Q: Which surface does this 92-residue minibinder cover on its target, a peptidylprolyl isomerase from leotiomyceta?

The target sequence: MGVTKTTHQEGSGSIPKPGQTVTIEYSGYLKDTTKPDNKGKKFDSSVGRGDFVTRIGVGQVIKGWDEGVTTMKVGEKATLDITSDYAYGERGFTGHIPPNADLIFDVELKKVQ

The starting binder: ELSLEEIIDEIEEAADIVLEYSKNPDDEYNRNAVKFGFMKLSREIVNILKDAERLGATEKQIKTFEKLLEDAVAPPFAMSEKRTRKYLKELQ

In silico complex, binder last:
């Protein structure tokens, strides 16, 4: 629908509630159906630098994350396939995200606090 | 690997995006730009905090990074421009 989650490794911990702080390792790609796993240009990643910390379910991140991550258990590794209307929309963000860009994120939910 | 100064530059660029696009939050483009800037800002601060001493950050700089992160994660996009600019100047 706006985000489709495919779980690669099931977690065993709690599922974050809206307003909780999550710690996530991620890699984000422009979706490109001509590429393996639909992964085009990598536009952002936390891998090898430090995990991303954010409140979830409150509009601080794109809608696809708010809806996708709040279905994940701590320890889960998943791919989020996010349509542009759940990401950066028709206009994107000039110089960074193209207009109407669907996104692929590989994510690991490491911690809820 | 980025140096402390280079990471501080990335943090300032991300903060500029958040502050600029927060000025007109009724526009969906601006709200989405803020989300982009926040992701970069939070990630870069968390990154530097993990390696701060190794990269040569002072104790005062570490405290300032922590305060900046705290302000950045507070909903609803509530970063004060005056306070944020003060913190960025303290990092220089």
């Amino acid at each position: 629908m706006g985000v489709t989650k495919t779980t690669h490794q099931e977690g065993s911990g709690s599922i974050p509630k809206p307003g909780q702080t999550v710690t996530i390792e991620y890699s984000g790609y422009l979706k490109d159906t001509t590429k393996p796993d639909n992964k085009g240009k990598k536009f952002d990643s936390s891998v090898g630098r430090g995990d991303f910390v954010t409140r979830i379910g409150v509009g601080q991140v794109i809608k696809g994350w708010d809806e996708g991550v709040t279905t994940m258990k701590v320890g889960e590794k998943a791919t989020l396939d996010i349509t542009s209307d759940y990401a950066y929309g028709e206009r994107g963000f000039t110089g960074h995200i193209p207009p109407n860009a669907d996104l692929i994120f590989d994510v690991e939910l490491k911690k809820v606090q | 690997e980025l140096s402390l100064e280079e990471i501080i530059d990335e943090i300032e660029e991300a903060a500029d995006i958040v502050l600029e696009y927060s000025k007109n939050p009724d526009d969906e483009y601006n709200r989405n730009a803020v989300k982009f800037g926040f992701m970069k800002l939070s990630r870069e601060i968390v990154n530097i905090l993990k390696d701060a001493e190794r990269l040569g950050a002072t104790e005062k700089q570490i405290k300032t990074f922590e305060k900046l992160l705290e302000d950045a994660v507070a909903p609803p996009f509530a970063m004060s421009e005056k306070r944020t600019r003060k913190y960025l100047k303290e990092l220089q």

A: It covers a hydrophobic patch that includes the target's Tyr26, Phe52, Val61, Ile62, Trp65, Tyr88 and Phe93, bordered by charged residues such as Asp44, Arg49 and Arg91. The binder's second helix makes most of the contacts. All structures and binding outcomes here are computed estimates, and none has been measured. Each variant is compared with the template, the best design up to that point.

Q: What does Asn32Val do in the binder's second helix?

A: The modelled interaction gets much weaker. Asn32 rests against the target's Tyr88 and hydrogen-bonds to its backbone. Valine has no polar side-chain group and branches close to the backbone, which may suit this helical site poorly, but the variant has no reliable predicted pose to show a cause.

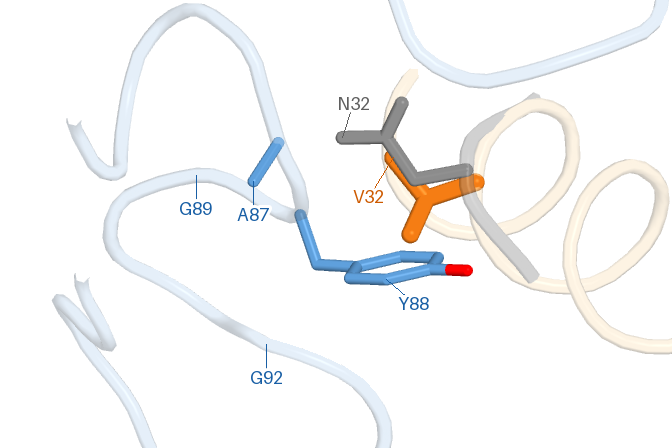
Asn32Val near target Ala87, Tyr88, Gly89 and Gly92, with the old side chain gray, the new one orange and target residues blue. Each close-up shows one of several predicted models, with close polar atoms joined by dashes; only those that persist from model to model count as bonds in the text.

Q: What about Glu44Asp, further along that helix?

A: Predicted affinity rises sharply, and this variant becomes the template. Both acids form a salt bridge with the target's Arg49, but with aspartate, the binder's Glu10 and Arg43 also reach that arginine. Arg43 additionally trades contact with target Tyr26 for a hydrogen bond to the Ser45 backbone. The shorter acid may let its neighbours settle around this target loop.

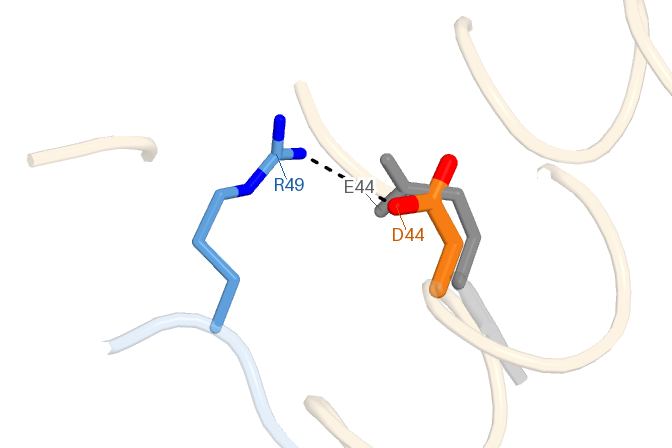
Glu44Asp beside the target's Arg49.

Q: How does Phe38Ala fare in the middle of the helix?

A: It ranks far worse. The phenylalanine ring lies against the target's Phe52, Thr54 and Gln60, whereas alanine only grazes Phe52. The backbone hydrogen bond from binder Ala72 to target Gln60 disappears too. Removing the ring probably leaves a gap in the interface.

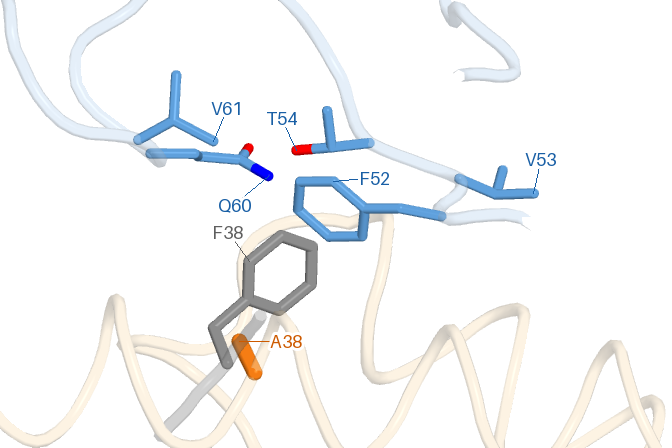
Phe38Ala with target Phe52, Val53, Thr54, Gln60 and Val61.

Q: And Phe65Ala, in the third helix?

A: This one ranks better and is carried forward with Glu44Asp. Neither side chain has a stable contact with the target. A salt bridge appears elsewhere, between binder Lys40 and target Asp44, so the effect may be indirect; contacts at position 65 do not explain it.

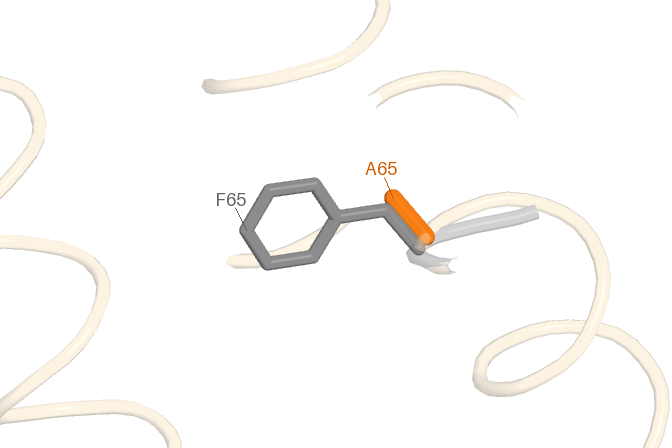
Phe65Ala, with no target residue near enough to be drawn.

Q: Back in the second helix, what follows from Arg43Met?

A: Predicted affinity falls. Arg43 forms a salt bridge with the target's Asp44 and hydrogen-bonds to the backbone of its Ser45. Methionine touches target Tyr26, Ser46 and Gly50 but replaces neither polar link. Those links seem to outweigh the arginine's closeness to another positive charge, the target's Arg49.

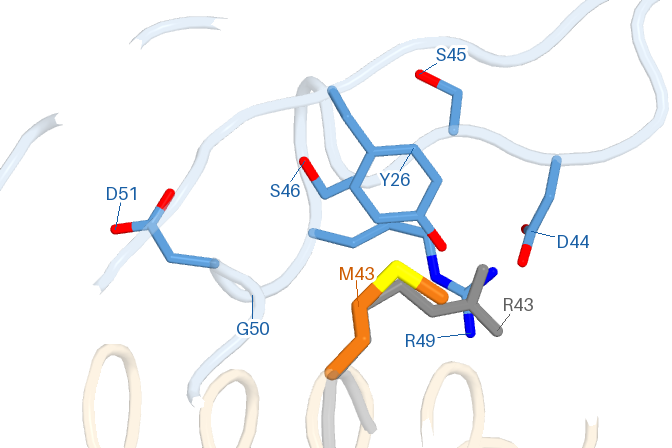
Arg43Met among target Tyr26, Asp44, Ser45, Ser46, Arg49 and Gly50.

Q: What is the result of Phe36Val in the same helix?

A: The ranking is about the same, so the template stays. Phe36 sits among the target's Tyr88, Phe93, His96 and Ile97, and valine, also hydrophobic, keeps all but Ile97. Binder Asn32 gains a hydrogen bond to the backbone of target Gly92, which may offset the smaller side chain.

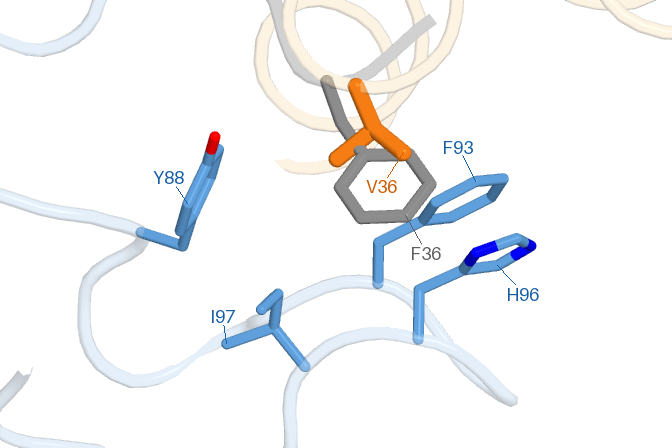
Phe36Val against target Tyr88, Phe93, His96 and Ile97.

Q: How does Ser42Asn, also in that helix, compare?

A: It weakens the modelled interaction. Like serine, asparagine touches the target's Phe52 and hydrogen-bonds to the backbone of its Val53. However, binder Phe38, one turn away, loses contact with target Phe52 and Thr54, suggesting that the larger residue displaces its neighbour.

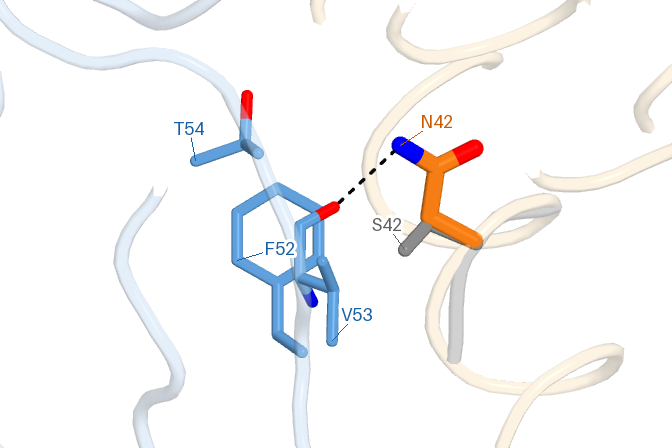
Ser42Asn beside target Phe52, Val53 and Thr54.

Q: What about Asp27Glu, in the loop before the second helix?

A: Predicted affinity is essentially unchanged, and the template keeps Asp27. Aspartate pairs with the target's Arg91, while the longer glutamate finds no lasting partner. That salt bridge apparently contributes little.

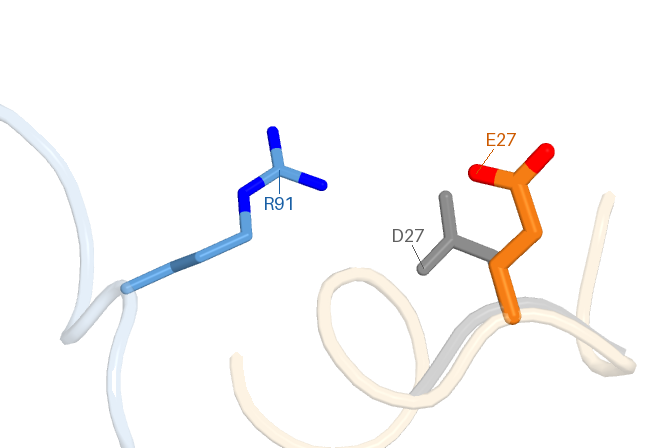
Asp27Glu near the target's Arg91.

Q: Where does Asn32Leu rank?

A: About level with the template, which stays as it is. Leucine lies against the target's Tyr88 just as asparagine does, so a polar side chain appears unnecessary. Both branch further from the backbone than valine, which points to shape or helix preference as valine's problem.

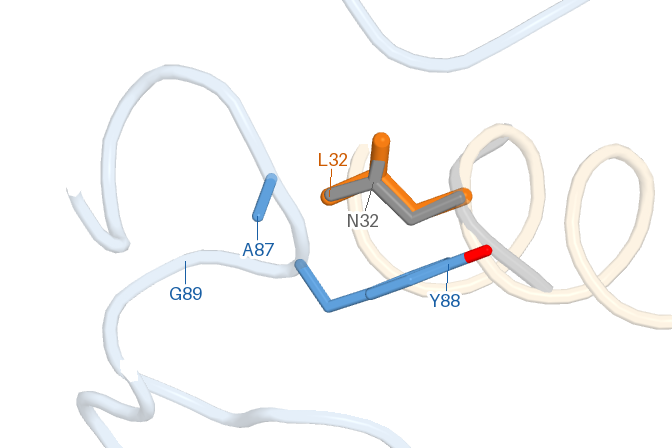
Asn32Leu with target Ala87, Tyr88 and Gly89.

Q: What happens with Asp44Ala on the binder?

A: The modelled interaction holds about steady, and Asp44 is retained. Alanine gives up the salt bridge to the target's Arg49, and binder Arg43 loses its hydrogen bond to target Ser45. The earlier gain from Glu44Asp may therefore owe more to removing an ill-fitting glutamate than to either link.

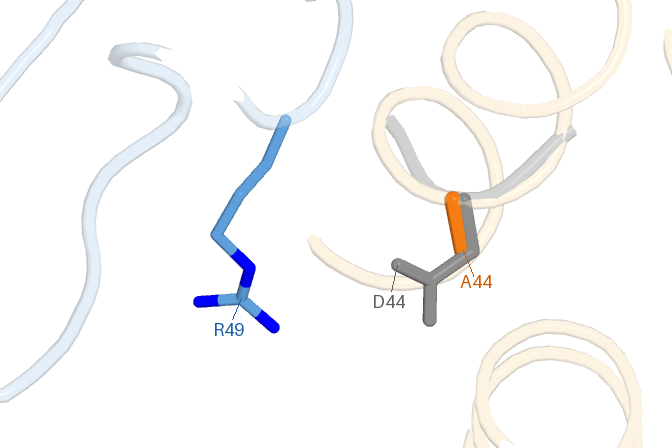
Asp44Ala beside the target's Arg49.

Q: And Phe36Met?

A: Predicted affinity falls steeply. Methionine still meets the target's Tyr88, Phe93 and Ile97, but exchanges His96 for Phe43. Since valine is tolerated, losing the ring cannot be the whole reason. Contact with His96, which valine keeps, may matter, as may the cost of ordering a flexible chain.

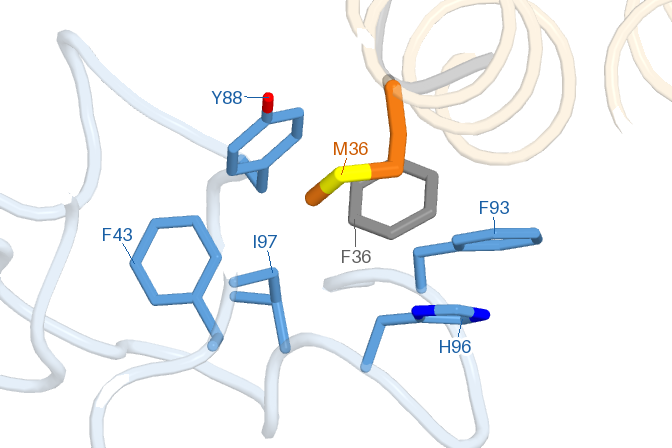
Phe36Met among target Phe43, Tyr88, Phe93, His96 and Ile97.

Q: What does Phe38His do?

A: It makes little difference to the ranking and is not carried forward. Histidine covers the same target residues, Phe52, Thr54 and Gln60, and adds a hydrogen bond to Thr54. Set beside the alanine result, this suggests that the site needs filling and that a polar ring will serve.

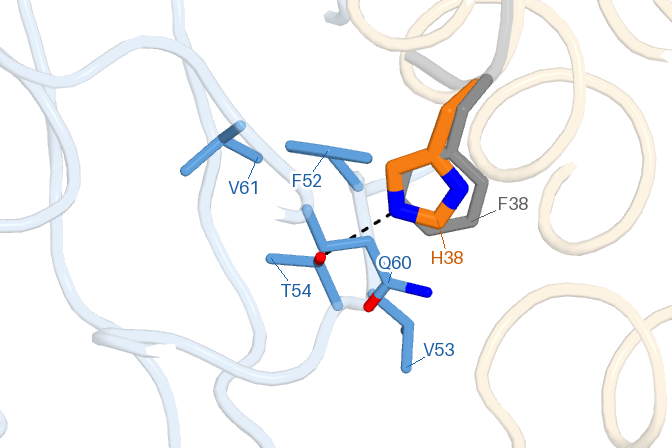
Phe38His with target Phe52, Val53, Thr54, Gln60 and Val61.

Q: How does Ser42Phe turn out?

A: The modelled interaction becomes far weaker. The ring reaches the target's Phe52, Val53, Thr54 and Gln60, but serine's hydrogen bond to the Val53 backbone is gone. As with asparagine, binder Phe38 comes away from target Phe52 and Thr54, so bulk here probably competes for the same space.

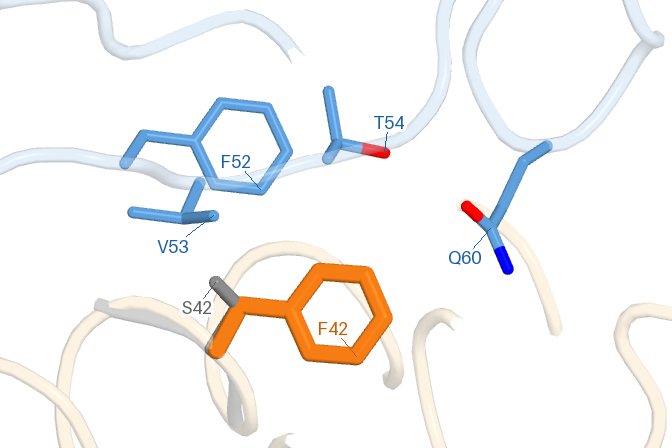
Ser42Phe against target Phe52, Val53, Thr54 and Gln60.

Q: What about Arg43Asn?

A: It ranks worse. Asparagine hydrogen-bonds to the target's Tyr26 and touches its Ser46, but lacks arginine's links to target Asp44, Ser45 and Arg49. With methionine also ranking lower, the site seems to prefer long reach combined with a positive charge.

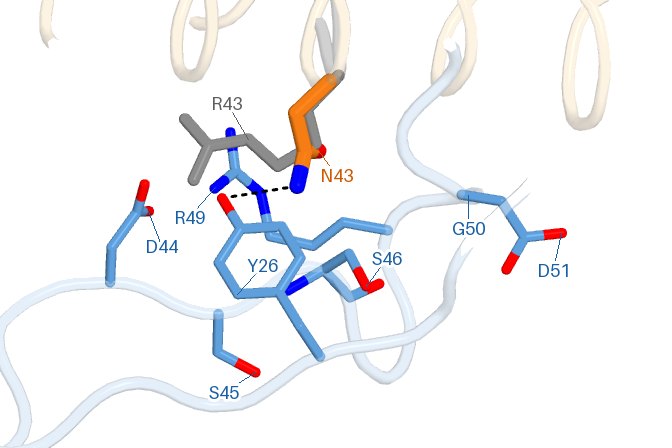
Arg43Asn among target Tyr26, Asp44, Ser45, Ser46 and Arg49.

Q: How does Phe77Gln fare, in the loop after the third helix?

A: Predicted affinity hardly moves, leaving the template unchanged. Phe77 only brushes the target's Gln60, and glutamine makes no consistent contact, so there is probably little to lose.

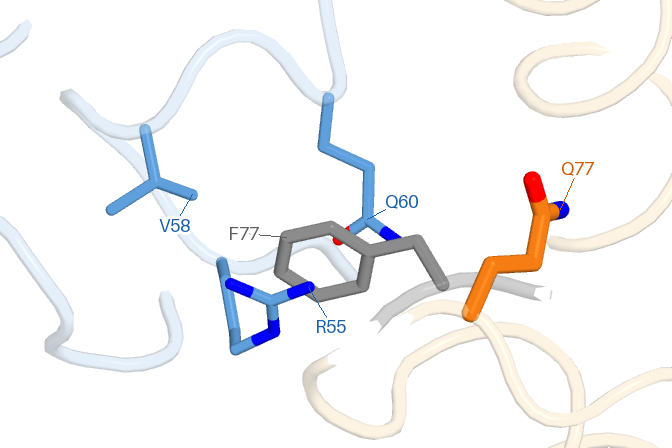
Phe77Gln near target Arg55, Val58 and Gln60.

Q: And Lys40Gln, in the second helix?

A: The two designs rank about equally, and Lys40 stays. Its salt bridge with the target's Asp44 gives way to a glancing contact from neutral glutamine. This is the bridge that appears with Phe65Ala, so it is unlikely to account for that mutation's benefit on its own.

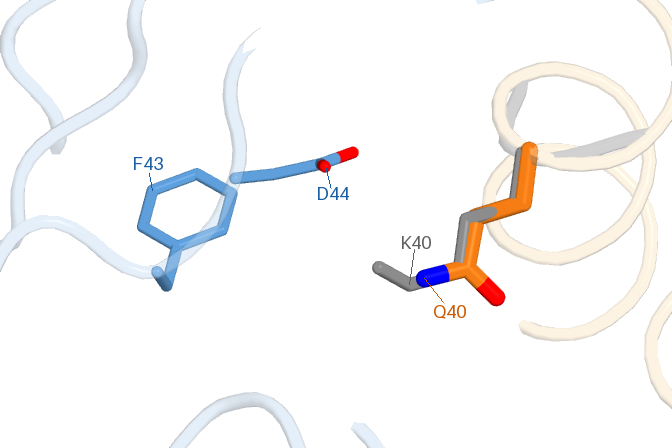
Lys40Gln beside target Phe43 and Asp44.

Q: What comes of Lys35Asp in that helix?

A: The modelled interaction gets weaker. Lysine lies against the target's Val61 and Ile62, presumably using the hydrocarbon part of its long side chain. The short, charged aspartate only skims them, a likely mismatch for such a nonpolar surface. Binder Tyr21 also loses contact with target Phe93.

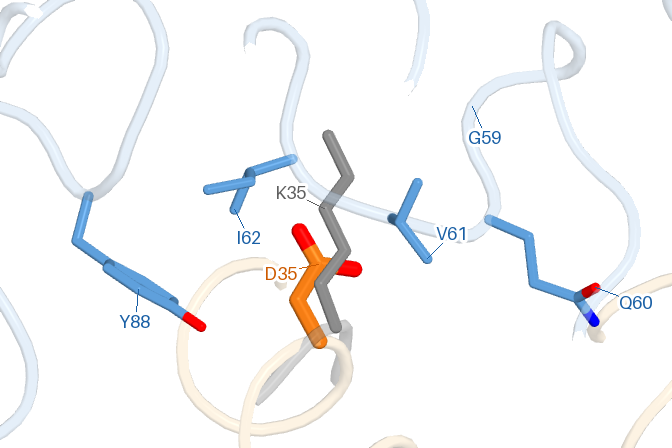
Lys35Asp with target Gly59, Gln60, Val61, Ile62 and Tyr88.

Q: What does Pro75Asn do, just past the third helix?

A: Predicted affinity rises, making this the template. Proline rests on the target's Arg55, while asparagine has only faint contact with its Gln60. Nearby, binder Val73 now meets target Thr54 and takes over from Ala72 in making a backbone hydrogen bond to Gln60. Binder Lys50 also swaps a salt bridge with target Asp51 for a hydrogen bond to the Arg49 backbone. Removing the rigid proline may let the end of the helix sit more favorably.

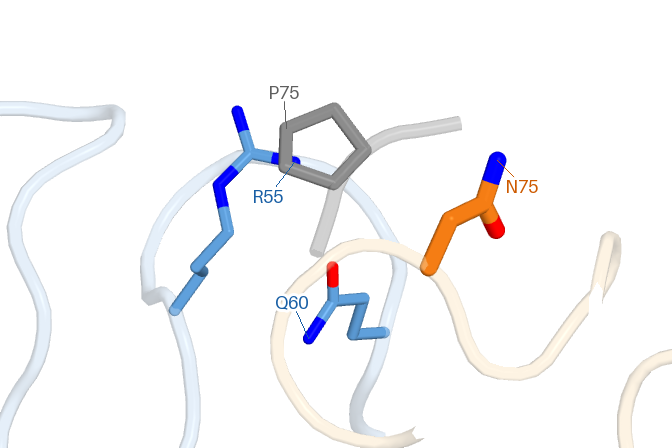
Pro75Asn near target Arg55 and Gln60.

Q: Which design ranks best overall?

A: The one carrying Glu44Asp+Phe65Ala+Pro75Asn. It ranks far better than the start, and its interface is predicted with confidence.

Its sequence: ELSLEEIIDEIEEAADIVLEYSKNPDDEYNRNAVKFGFMKLSRDIVNILKDAERLGATEKQIKTAEKLLEDAVANPFAMSEKRTRKYLKELQ

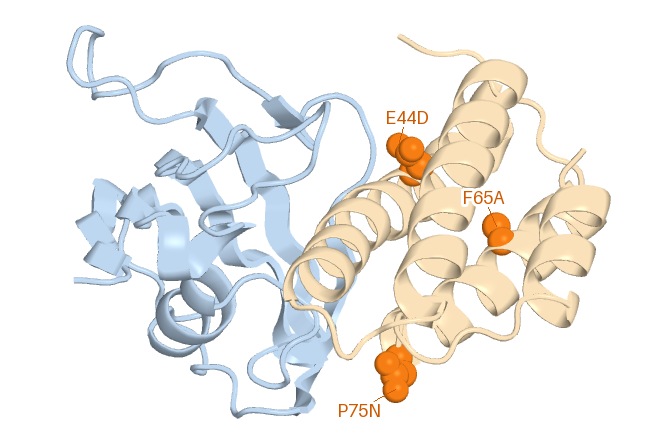
The whole final complex, with the target pale blue, the binder pale orange and the side chains of Glu44Asp+Phe65Ala+Pro75Asn as orange spheres.

Q: What does this target want from a binder?

A: The predictions favor a second helix whose side chains are closely matched to their sites. That means a ring at binder position 38, phenylalanine or histidine, over target Phe52 and Thr54, with a small serine at 42 leaving it room. Position 36 takes phenylalanine or valine against target Tyr88, Phe93 and His96, and 32 takes asparagine or leucine. Lysine at 35 suits target Val61 and Ile62, arginine at 43 pairs with target Asp44, and a short residue at binder position 44 is preferred beside target Arg49. Beyond that helix, alanine at 65 and asparagine at 75 are favored, probably for indirect reasons.

The salt bridges from binder positions 27, 40 and 44 each look dispensable when removed singly, as does the ring at 77. The predictions weigh against valine at 32, aspartate at 35, methionine at 36, alanine at 38, larger residues at 42, neutral replacements at 43 and glutamate at 44.